Q: The target is a dehydratase from Hyphomicrobiales, possibly just one domain of it, and the binder is a 70-residue minibinder.

Target sequence: MMGLFLEEFTPGQVFPLGSYTFTAENIRAYSTAFAPVGFHMNADQAEKGLFGKTAAAGFHTCSGWMSCFVASNSKARAQRADKGEALPEIGPSPGIAKVRWPRPVHAGEAISYHTRVVAARLLNSRPGWGMVTFLNEGHNPKGDVVMSFEGKVLVQARSP

Starting binder sequence: NDEFDEFMKRFLSDAGLDIDFGPDFSEKQKKRVKRAKREFEKLYEENDGNISDEDFLSFLTYVALALSQN

The two are predicted to dock like this:
């Protein structure tokens, strides 16, 4: 998706990012590695209780999203570059909103990640740039949303 | 902050990203990630580690975008 110029984004467009499989082993390894960390990440660890050994932490599901997002974007940009096509500059993400973990992720589940375009608009204050609003979601095999957040990214336009 | 650095190494490793930014990452990618890290470290310290989930995901998104470009 991040191989597209601003004008190439259409509201409602969906980009599959790939999947990440949560296993009992990687859930346990994640929980062990981050259990002693003394900042707000303990809230995810504290919610595990007796059953936490079988459910992934919320931030672990974000690691799965990040892995798929980077791989998908790198592939899209490489494909465009291989055709000799121009690539947009991508700005920072000025805001994230509506972070939710509606359902737990259990060992054995492969989570499929998608990004949906919510809006794309030119910026009056910064010629040649626009703002794309994305909804990122992870789905379990049953189709339930297990993680979601809305993000914004500055993207170069083809025309100022 | 050694605790923050260790957290970042483990988190990026769990995402399947090389924490040391091996030879496949450009100097521009490395600079962008370093800038995002410094800005987040400042926010973390200014708030005594009380970072919202949204602030953390904003940082992750910034790093992901930096690593997505050459």
């Amino acid at each position: 998706m991040m191989g597209l110029f601003l004008e190439e984004f259409t509201p409602g467009q969906v980009f599959p990012l790939g999947s990440y499989t949560f296993t009992a082993e990687n859930i346990r390894a994640y929980s062990t590695a981050f259990a002693p960390v003394g900042f707000h990440m303990n809230a995810d660890q504290a919610e595990k209780g007796l059953f936490g050994k079988t459910a992934a932490a919320g931030f672990h599901t974000c690691s799965g999203w990040m892995s798929c997002f980077v791989a998908s974007n790198s592939k899209a940009r490489a494909q465009r570059a291989d055709k000799g096509e121009a690539l947009p500059e991508i700005g920072p993400s000025p805001g994230i909103a509506k972070v939710r973990w509606p359902r737990p992720v259990h060992a054995g589940e492969a989570i499929s990640y998608h990004t949906r375009v919510v809006a794309a608009r030119l910026l009056n204050s910064r010629p040649g740039w626009g703002m794309v609003t994305f909804l990122n979601e992870g789905h379990n095999p049953k189709g339930d949303v297990v993680m979601s957040f809305e993000g914004k990214v500055l993207v170069q336009a083809r025309s100022p | 902050n050694d605790e923050f650095d260790e957290f970042m190494k483990r988190f990026l490793s769990d995402a399947g990203l090389d924490i040391d930014f091996g030879p496949d990452f450009s100097e521009k990618q490395k600079k962008r990630v370093k800038r995002a890290k410094r800005e987040f470290e400042k926010l973390y310290e200014e708030n005594d580690g009380n970072i919202s989930d949204e602030d953390f995901l904003s940082f992750l998104t910034y790093v992901a975008l930096a690593l997505s470009q050459n």

What is the site like?

A: It spans target helices bearing Tyr30, Phe34, Phe59, Met66 and Phe69, loops around Phe39 and from Ile90 to Trp101, and a few strand residues. All structures and outcomes here come from computation, not from experiment.

Q: Would the L65E variant outcompete the starting design?

A: No, it is predicted to lose. Binder Leu65, in helix 4, rests against target Met2, Phe69, Ile90 and Val153, and with glutamate no reliable pose emerges. Burying a charge in that greasy patch is probably costly.

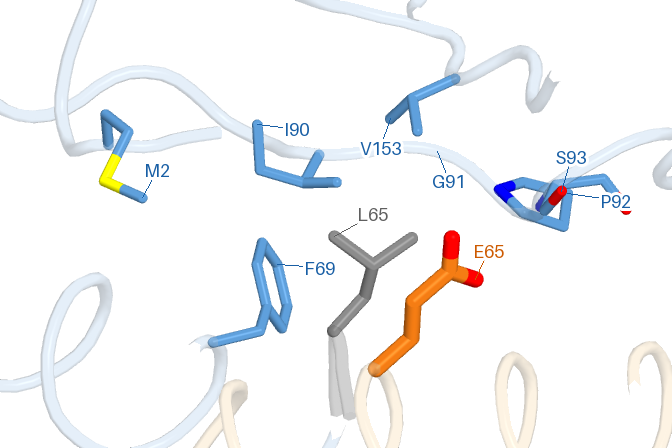
L65E near target Met2, Phe69, Ile90 and Val153, with the old side chain gray, the new one orange and target residues blue. Dashes in these pictures mark polar contacts in a single prediction; the text goes by what most predictions agree on, which may be fewer bonds.

Q: Is L60K beneficial, detrimental or neutral?

A: Strongly detrimental, by prediction. Binder Leu60, in helix 4, only grazes target Cys62 and Met66, yet the lysine variant cannot be placed with confidence. This nonpolar surface seems a poor home for a charge.

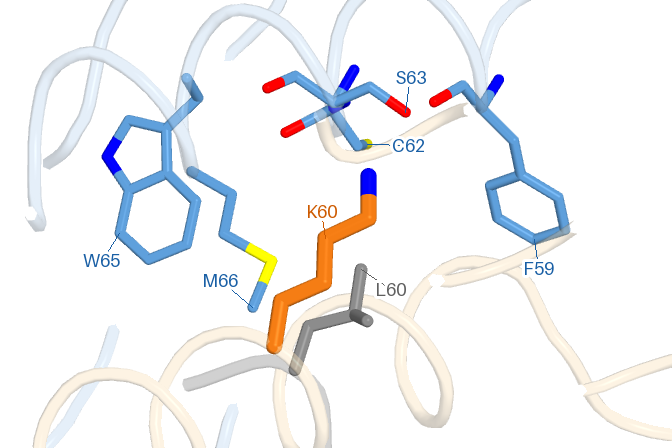
L60K laid onto the earlier pose, near target Phe59, Cys62 and Met66.

Q: Which way does binding move with Q69I?

A: Predicted binding stays flat. Near the binder's C-terminus, Gln69 hydrogen-bonds to the backbone of target Ile90. Isoleucine gives up that bond but lies against target Arg77 and Ile90, perhaps an even trade. The starting design stays.

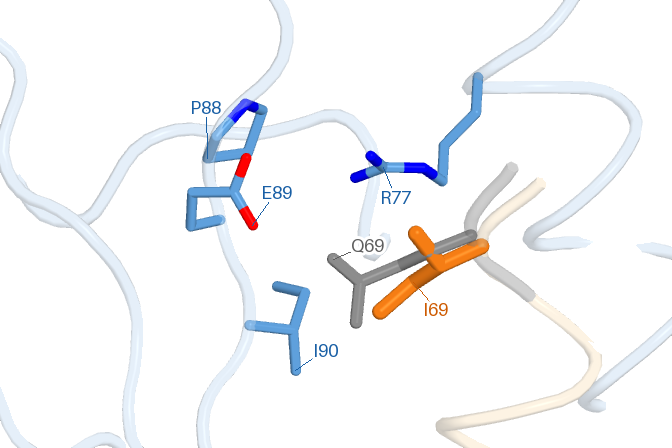
Q69I beside target Arg77 and Ile90.

Q: Would F56L outcompete the starting design?

A: Yes, it is expected to, and it becomes the best design so far. In helix 4, binder Phe56 touches target Met41 and Phe59, while leucine keeps only Phe59. Binder Phe11 moves from target Phe34 toward Cys62 and Met66, and binder Glu54 gains a hydrogen bond to the backbone of target Val99. The smaller side chain may let its neighbours settle better.

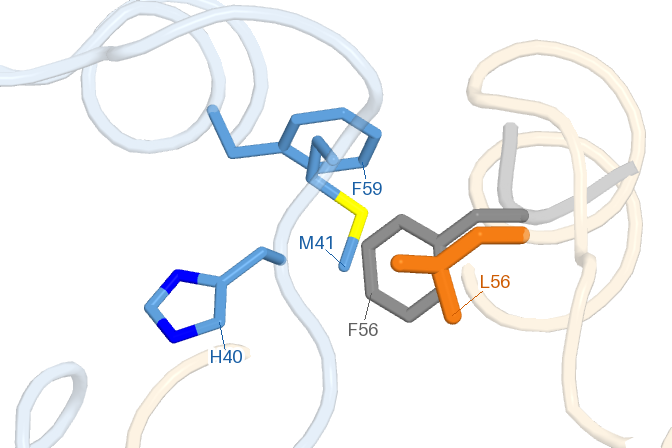
F56L beside target His40, Met41 and Phe59.

Q: What label fits L12E, Y44R and S52A together?

A: Strongly detrimental in the prediction, with no dependable pose. Beforehand, binder Leu12 in helix 1 brushes target Met66, binder Tyr44 in helix 3 leans on target Phe39, and the binder's loop residue Ser52 has no stable contact. New charges beside nonpolar partners may be responsible, but no substitution can be singled out.

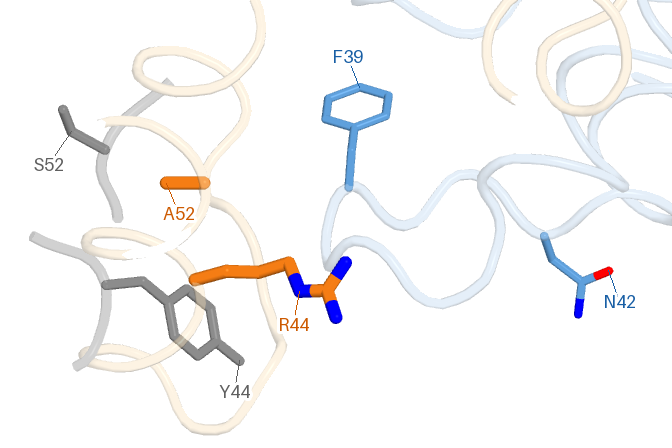
Y44R and S52A with target Phe39 and Asn42.

Q: Where does Y62N take binding?

A: Upward, as modelled, and it is carried forward. Like tyrosine, binder Asn62 in helix 4 sits against target Pro92 and Ser93, but it adds a hydrogen bond to the Ser93 backbone. A short amide seems well suited to this loop edge. Binder Lys28 also gains a salt bridge to target Glu89.

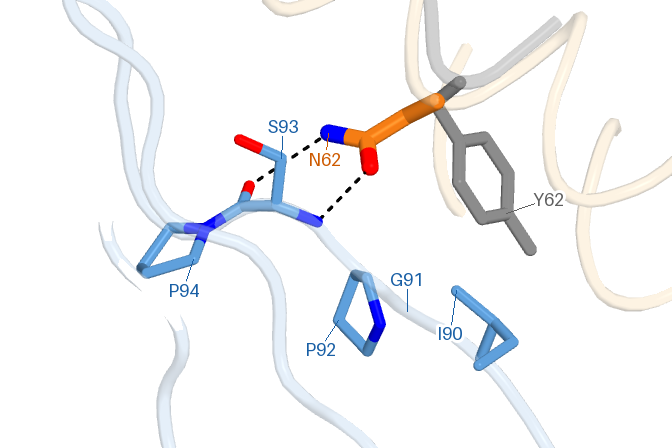
Y62N beside target Pro92 and Ser93.

Q: Would a variant with R10H, D14L and S58I beat the best design so far?

A: Plausibly not; they are predicted to be evenly matched, so it is set aside. Binder His10 touches target Ala33 as arginine does, binder Leu14 in helix 2 settles on target Asn26 and Tyr30, and binder Ile58 in helix 4 reaches target Gly95 as well as Ile96. Binder Glu54 loses its hydrogen bond, so gains and losses may cancel.

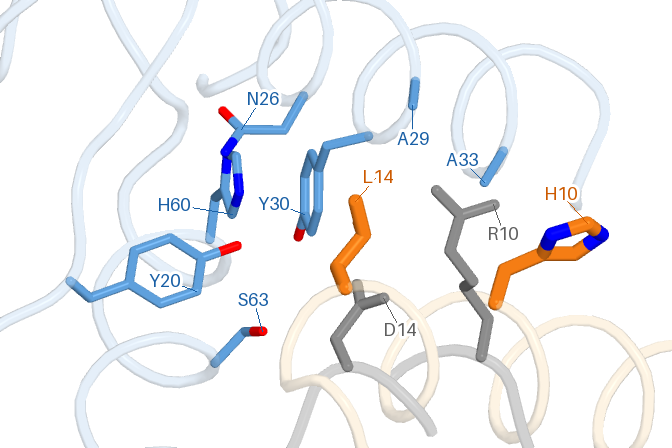
D14L and R10H near target Tyr20, Asn26, Tyr30 and Ala33.

Q: How would you label K28R?

A: Neutral, by prediction, and it is not kept. Either side chain, from binder helix 3, forms a salt bridge with target Glu89, as one would expect with the positive charge conserved.

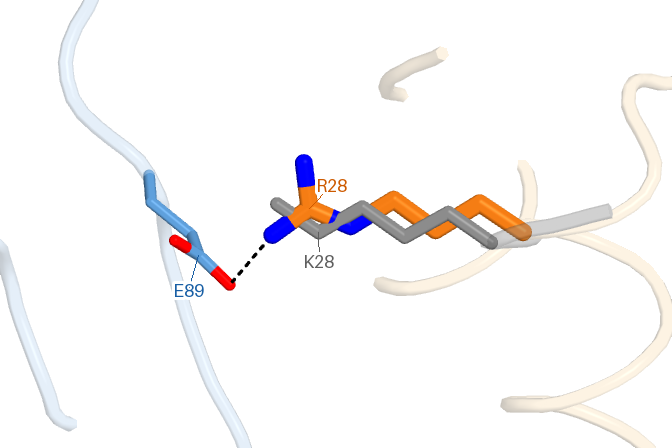
K28R beside target Glu89.

Q: Which direction does binding move with L65I?

A: Nowhere; computed binding is about level, and leucine stays. Binder Ile65 keeps target Met2 and Phe69 and adds Ile90 and Val153. Taken with L65E, this suggests that hydrophobic character matters more here than exact shape.

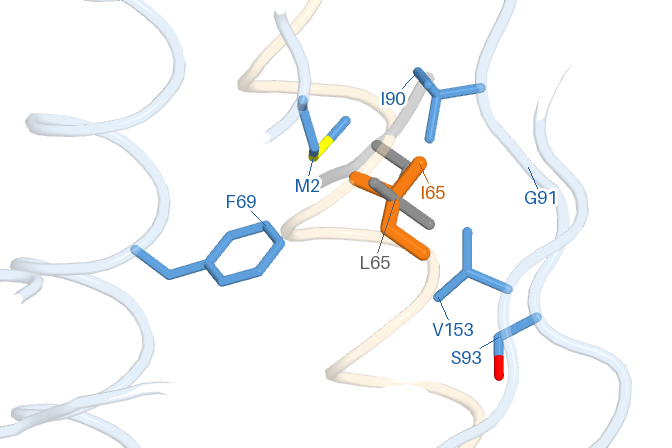
L65I among target Met2, Phe69, Ile90 and Val153.

Q: Would F11L outcompete the best design so far?

A: No, it is expected to lose. In helix 1, binder Phe11 reaches target Phe59, Cys62, Ser63 and Met66, whereas leucine meets only Phe34. In this pose, the smaller residue probably leaves that pocket underfilled.

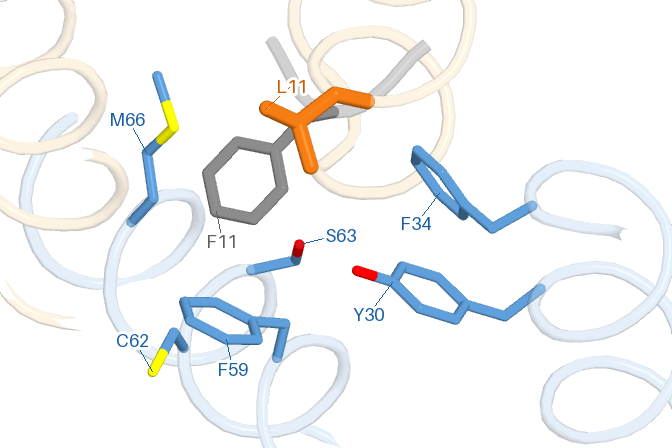
F11L near target Phe34, Phe59, Cys62, Ser63 and Met66.

Q: Is D20F beneficial, detrimental or neutral?

A: Strongly beneficial in the prediction, making it the best design so far. Binder Asp20, in helix 2, has no lasting contact. Phenylalanine nestles among target Tyr30, Phe34, Met41, Ser63 and Met66, and its backbone hydrogen-bonds to Ser63. Covering this largely nonpolar surface likely drives the gain. The pose also shifts, bringing binder Arg10 onto target Pro36 and Val37 and taking binder Phe11 from target Phe59 to Phe34.

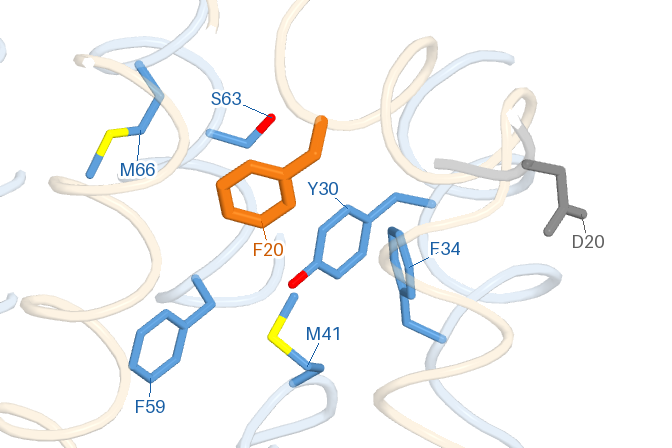
D20F, with the old binder laid onto the new pose, among target Tyr30, Phe34, Met41, Ser63 and Met66.

Q: Which way does binding go with D2E, F11L and F20L together?

A: Upward, by prediction, and all three are kept. Binder position 2, in helix 1, has no settled contact either way, and binder Leu11 only skims target Phe34. Binder Leu20 retains target Tyr30, Phe34, Met41 and Ser63, loses Met66, and moves its backbone hydrogen bond to Ser67. No single substitution earns the credit, though F11L may be tolerable now because position 20 occupies part of the surface that binder Phe11 once covered.

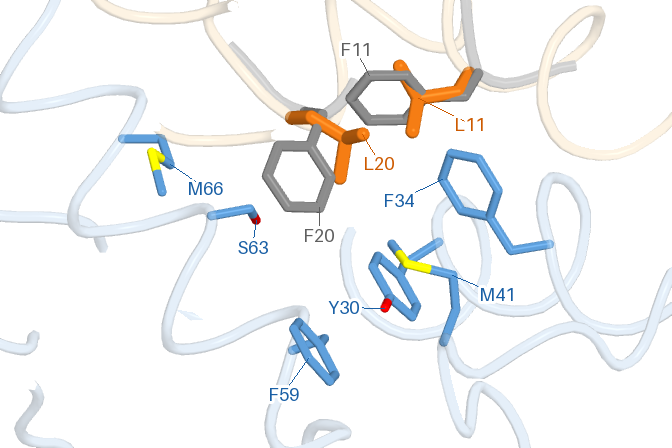
F20L and F11L near target Tyr30, Phe34, Met41 and Ser63.

Q: Would F21N outcompete that design?

A: No, it is predicted to lose by a wide margin. Binder Phe21, in helix 2, covers target Met66 and Val70, while asparagine holds no stable contact. A small polar group presumably cannot replace the ring on those hydrophobic side chains.

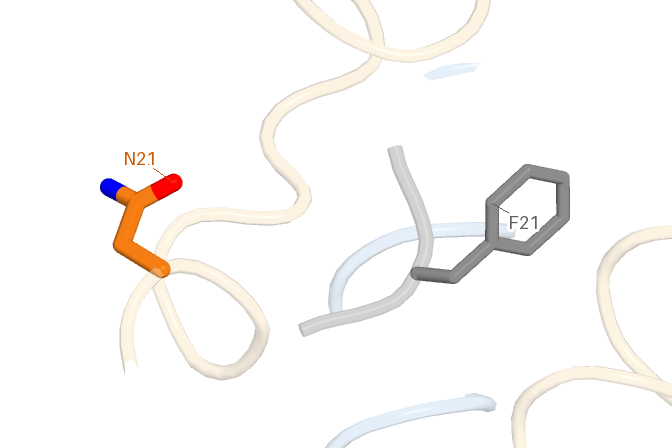
F21N, with the old binder laid onto the new pose and no target residue close enough to draw.

Q: What label suits S13T, P23V and S68V together?

A: Strongly detrimental, as computed. Binder loop positions 13 and 23 lack lasting contacts before and after. In helix 4, binder Ser68 hydrogen-bonds to target Asn73 and, through its backbone, to Ser74. Valine loses both bonds, although it gains target Phe69 and a backbone bond to Arg77. The missing hydroxyl may matter, but so may replacing a loop-stiffening proline.

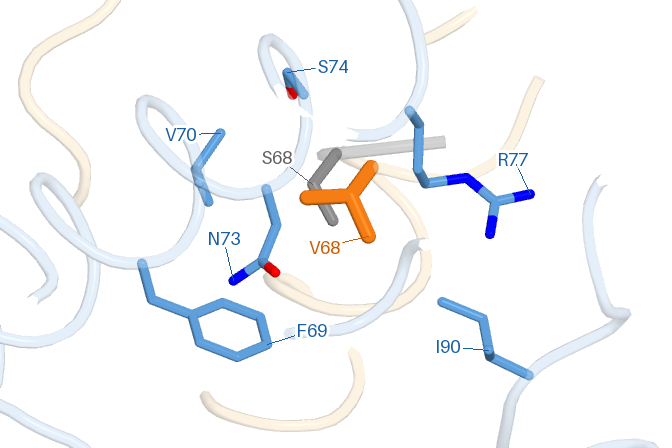
S68V near target Phe69, Val70, Asn73, Ser74 and Arg77.

Q: Where does binding move with Y44I?

A: Sharply downward, in the prediction. Binder Tyr44 rests on target Phe39, and isoleucine loses that contact, probably because it lacks the ring's reach. Binder Arg10 also comes off target Pro36 and Val37.

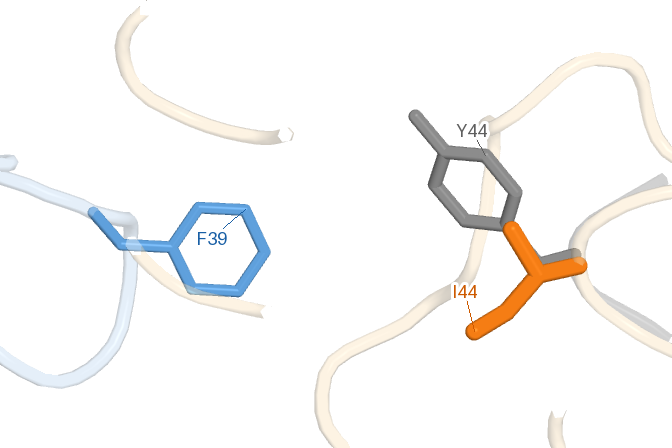
Y44I beside target Phe39.

Q: Would E6A, L20F and S68V together beat the best design so far?

A: No, the variant is expected to fall far behind. Binder Ala6, in helix 1, loses glutamate's contact with target Val37, and binder Val68 again lacks the hydrogen bond to target Asn73. Binder Phe20 makes no stable contact here despite fitting earlier, so ring size alone is an unlikely explanation. The three effects cannot be separated.

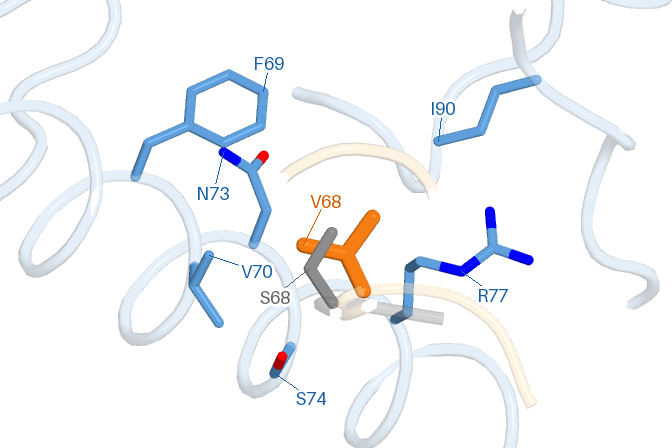
S68V with target Phe69, Val70, Asn73 and Arg77.

Q: Is S52T beneficial, detrimental or neutral?

A: Neutral, as modelled, so serine stays. Either residue in this binder loop just brushes target His40, and the extra methyl group seems to have little to act on.

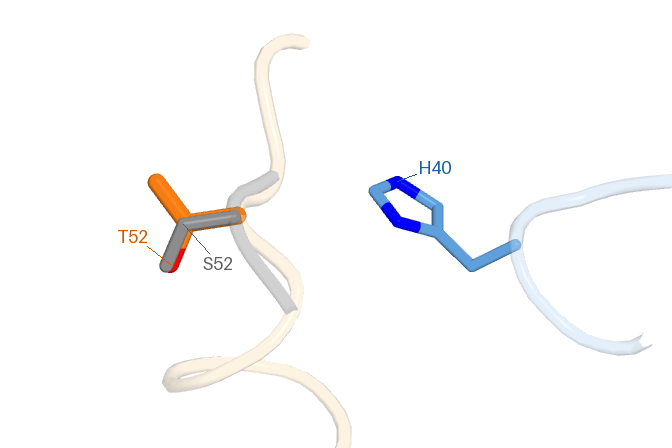
S52T beside target His40.

Q: Which way do I19A, F21N and N62Q together move binding?

A: Steeply downward, by prediction, and the pose shifts. In binder helix 2, position 19 loses target Tyr30 and position 21 loses target Met66 and Val70. Binder Gln62 lacks asparagine's hydrogen bond to target Ser93. F21N is very damaging alone and could suffice, so the cost of the others is unknown.

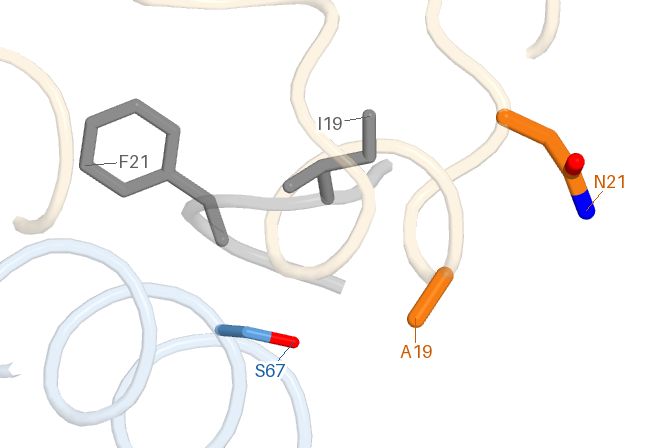
I19A and F21N near target Ser67, with the old binder laid onto the new pose.

Q: Would R10A outcompete the best design so far?

A: No, it is predicted to lose heavily. From helix 1, binder Arg10 lies along target Pro36 and Val37 and hydrogen-bonds to the Ala33 backbone, whereas alanine touches only target Phe34. Arginine's length and polar tip both seem useful here. The variant that tolerates histidine precedes the pose shift with D20F.

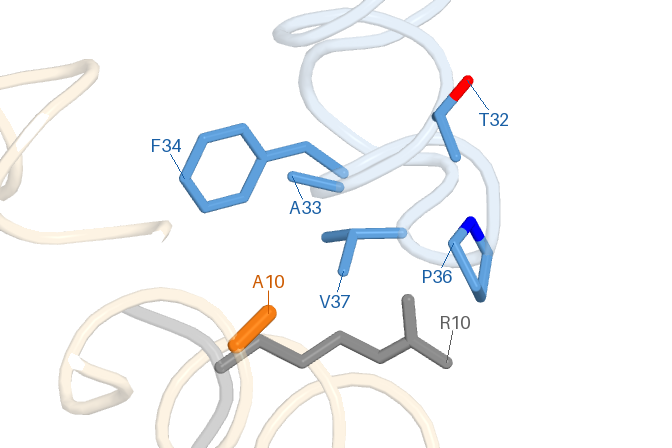
R10A near target Ala33, Phe34, Pro36 and Val37.

Q: Which design is best overall?

A: The one carrying D2E, F11L, D20L, F56L and Y62N relative to the start. It is predicted to bind far better than the starting design, with a confidently modelled interface.

Its sequence: NEEFDEFMKRLLSDAGLDILFGPDFSEKQKKRVKRAKREFEKLYEENDGNISDEDLLSFLTNVALALSQN

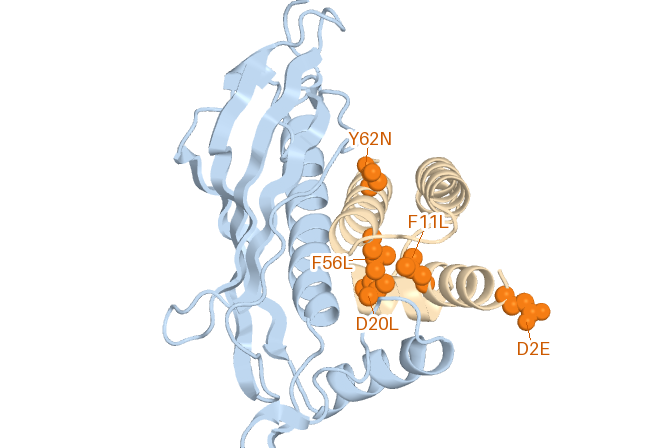
The whole final complex, with the target pale blue, the binder pale orange and side chains that differ from the start as orange spheres.

Q: What does this target want from a binder?

A: The predictions favor hydrophobic cover for the target's helices: binder Leu20, or phenylalanine in some backgrounds, against target Tyr30, Phe34 and Met41, and binder Phe21 over target Met66 and Val70. Along binder helix 4, they favor leucine over phenylalanine at 56, leucine at 60, and leucine or isoleucine at 65. Binder Leu57 is also well embedded, though no variant tests it.

Around that core, they favor aromatic binder Tyr44 on target Phe39, and polar side chains that reach the target's backbone, namely binder Arg10 and Asn62. Binder Ser68 looks worth keeping, though that evidence comes only from combined substitutions.

They disfavor charges at binder positions 60 and 65, losing the rings at 21 and 44, and trimming Arg10 to alanine. Preferences can also depend on the pose and on neighbouring residues, as binder position 11 suggests, so a substitution deserves another look once the binder sits differently.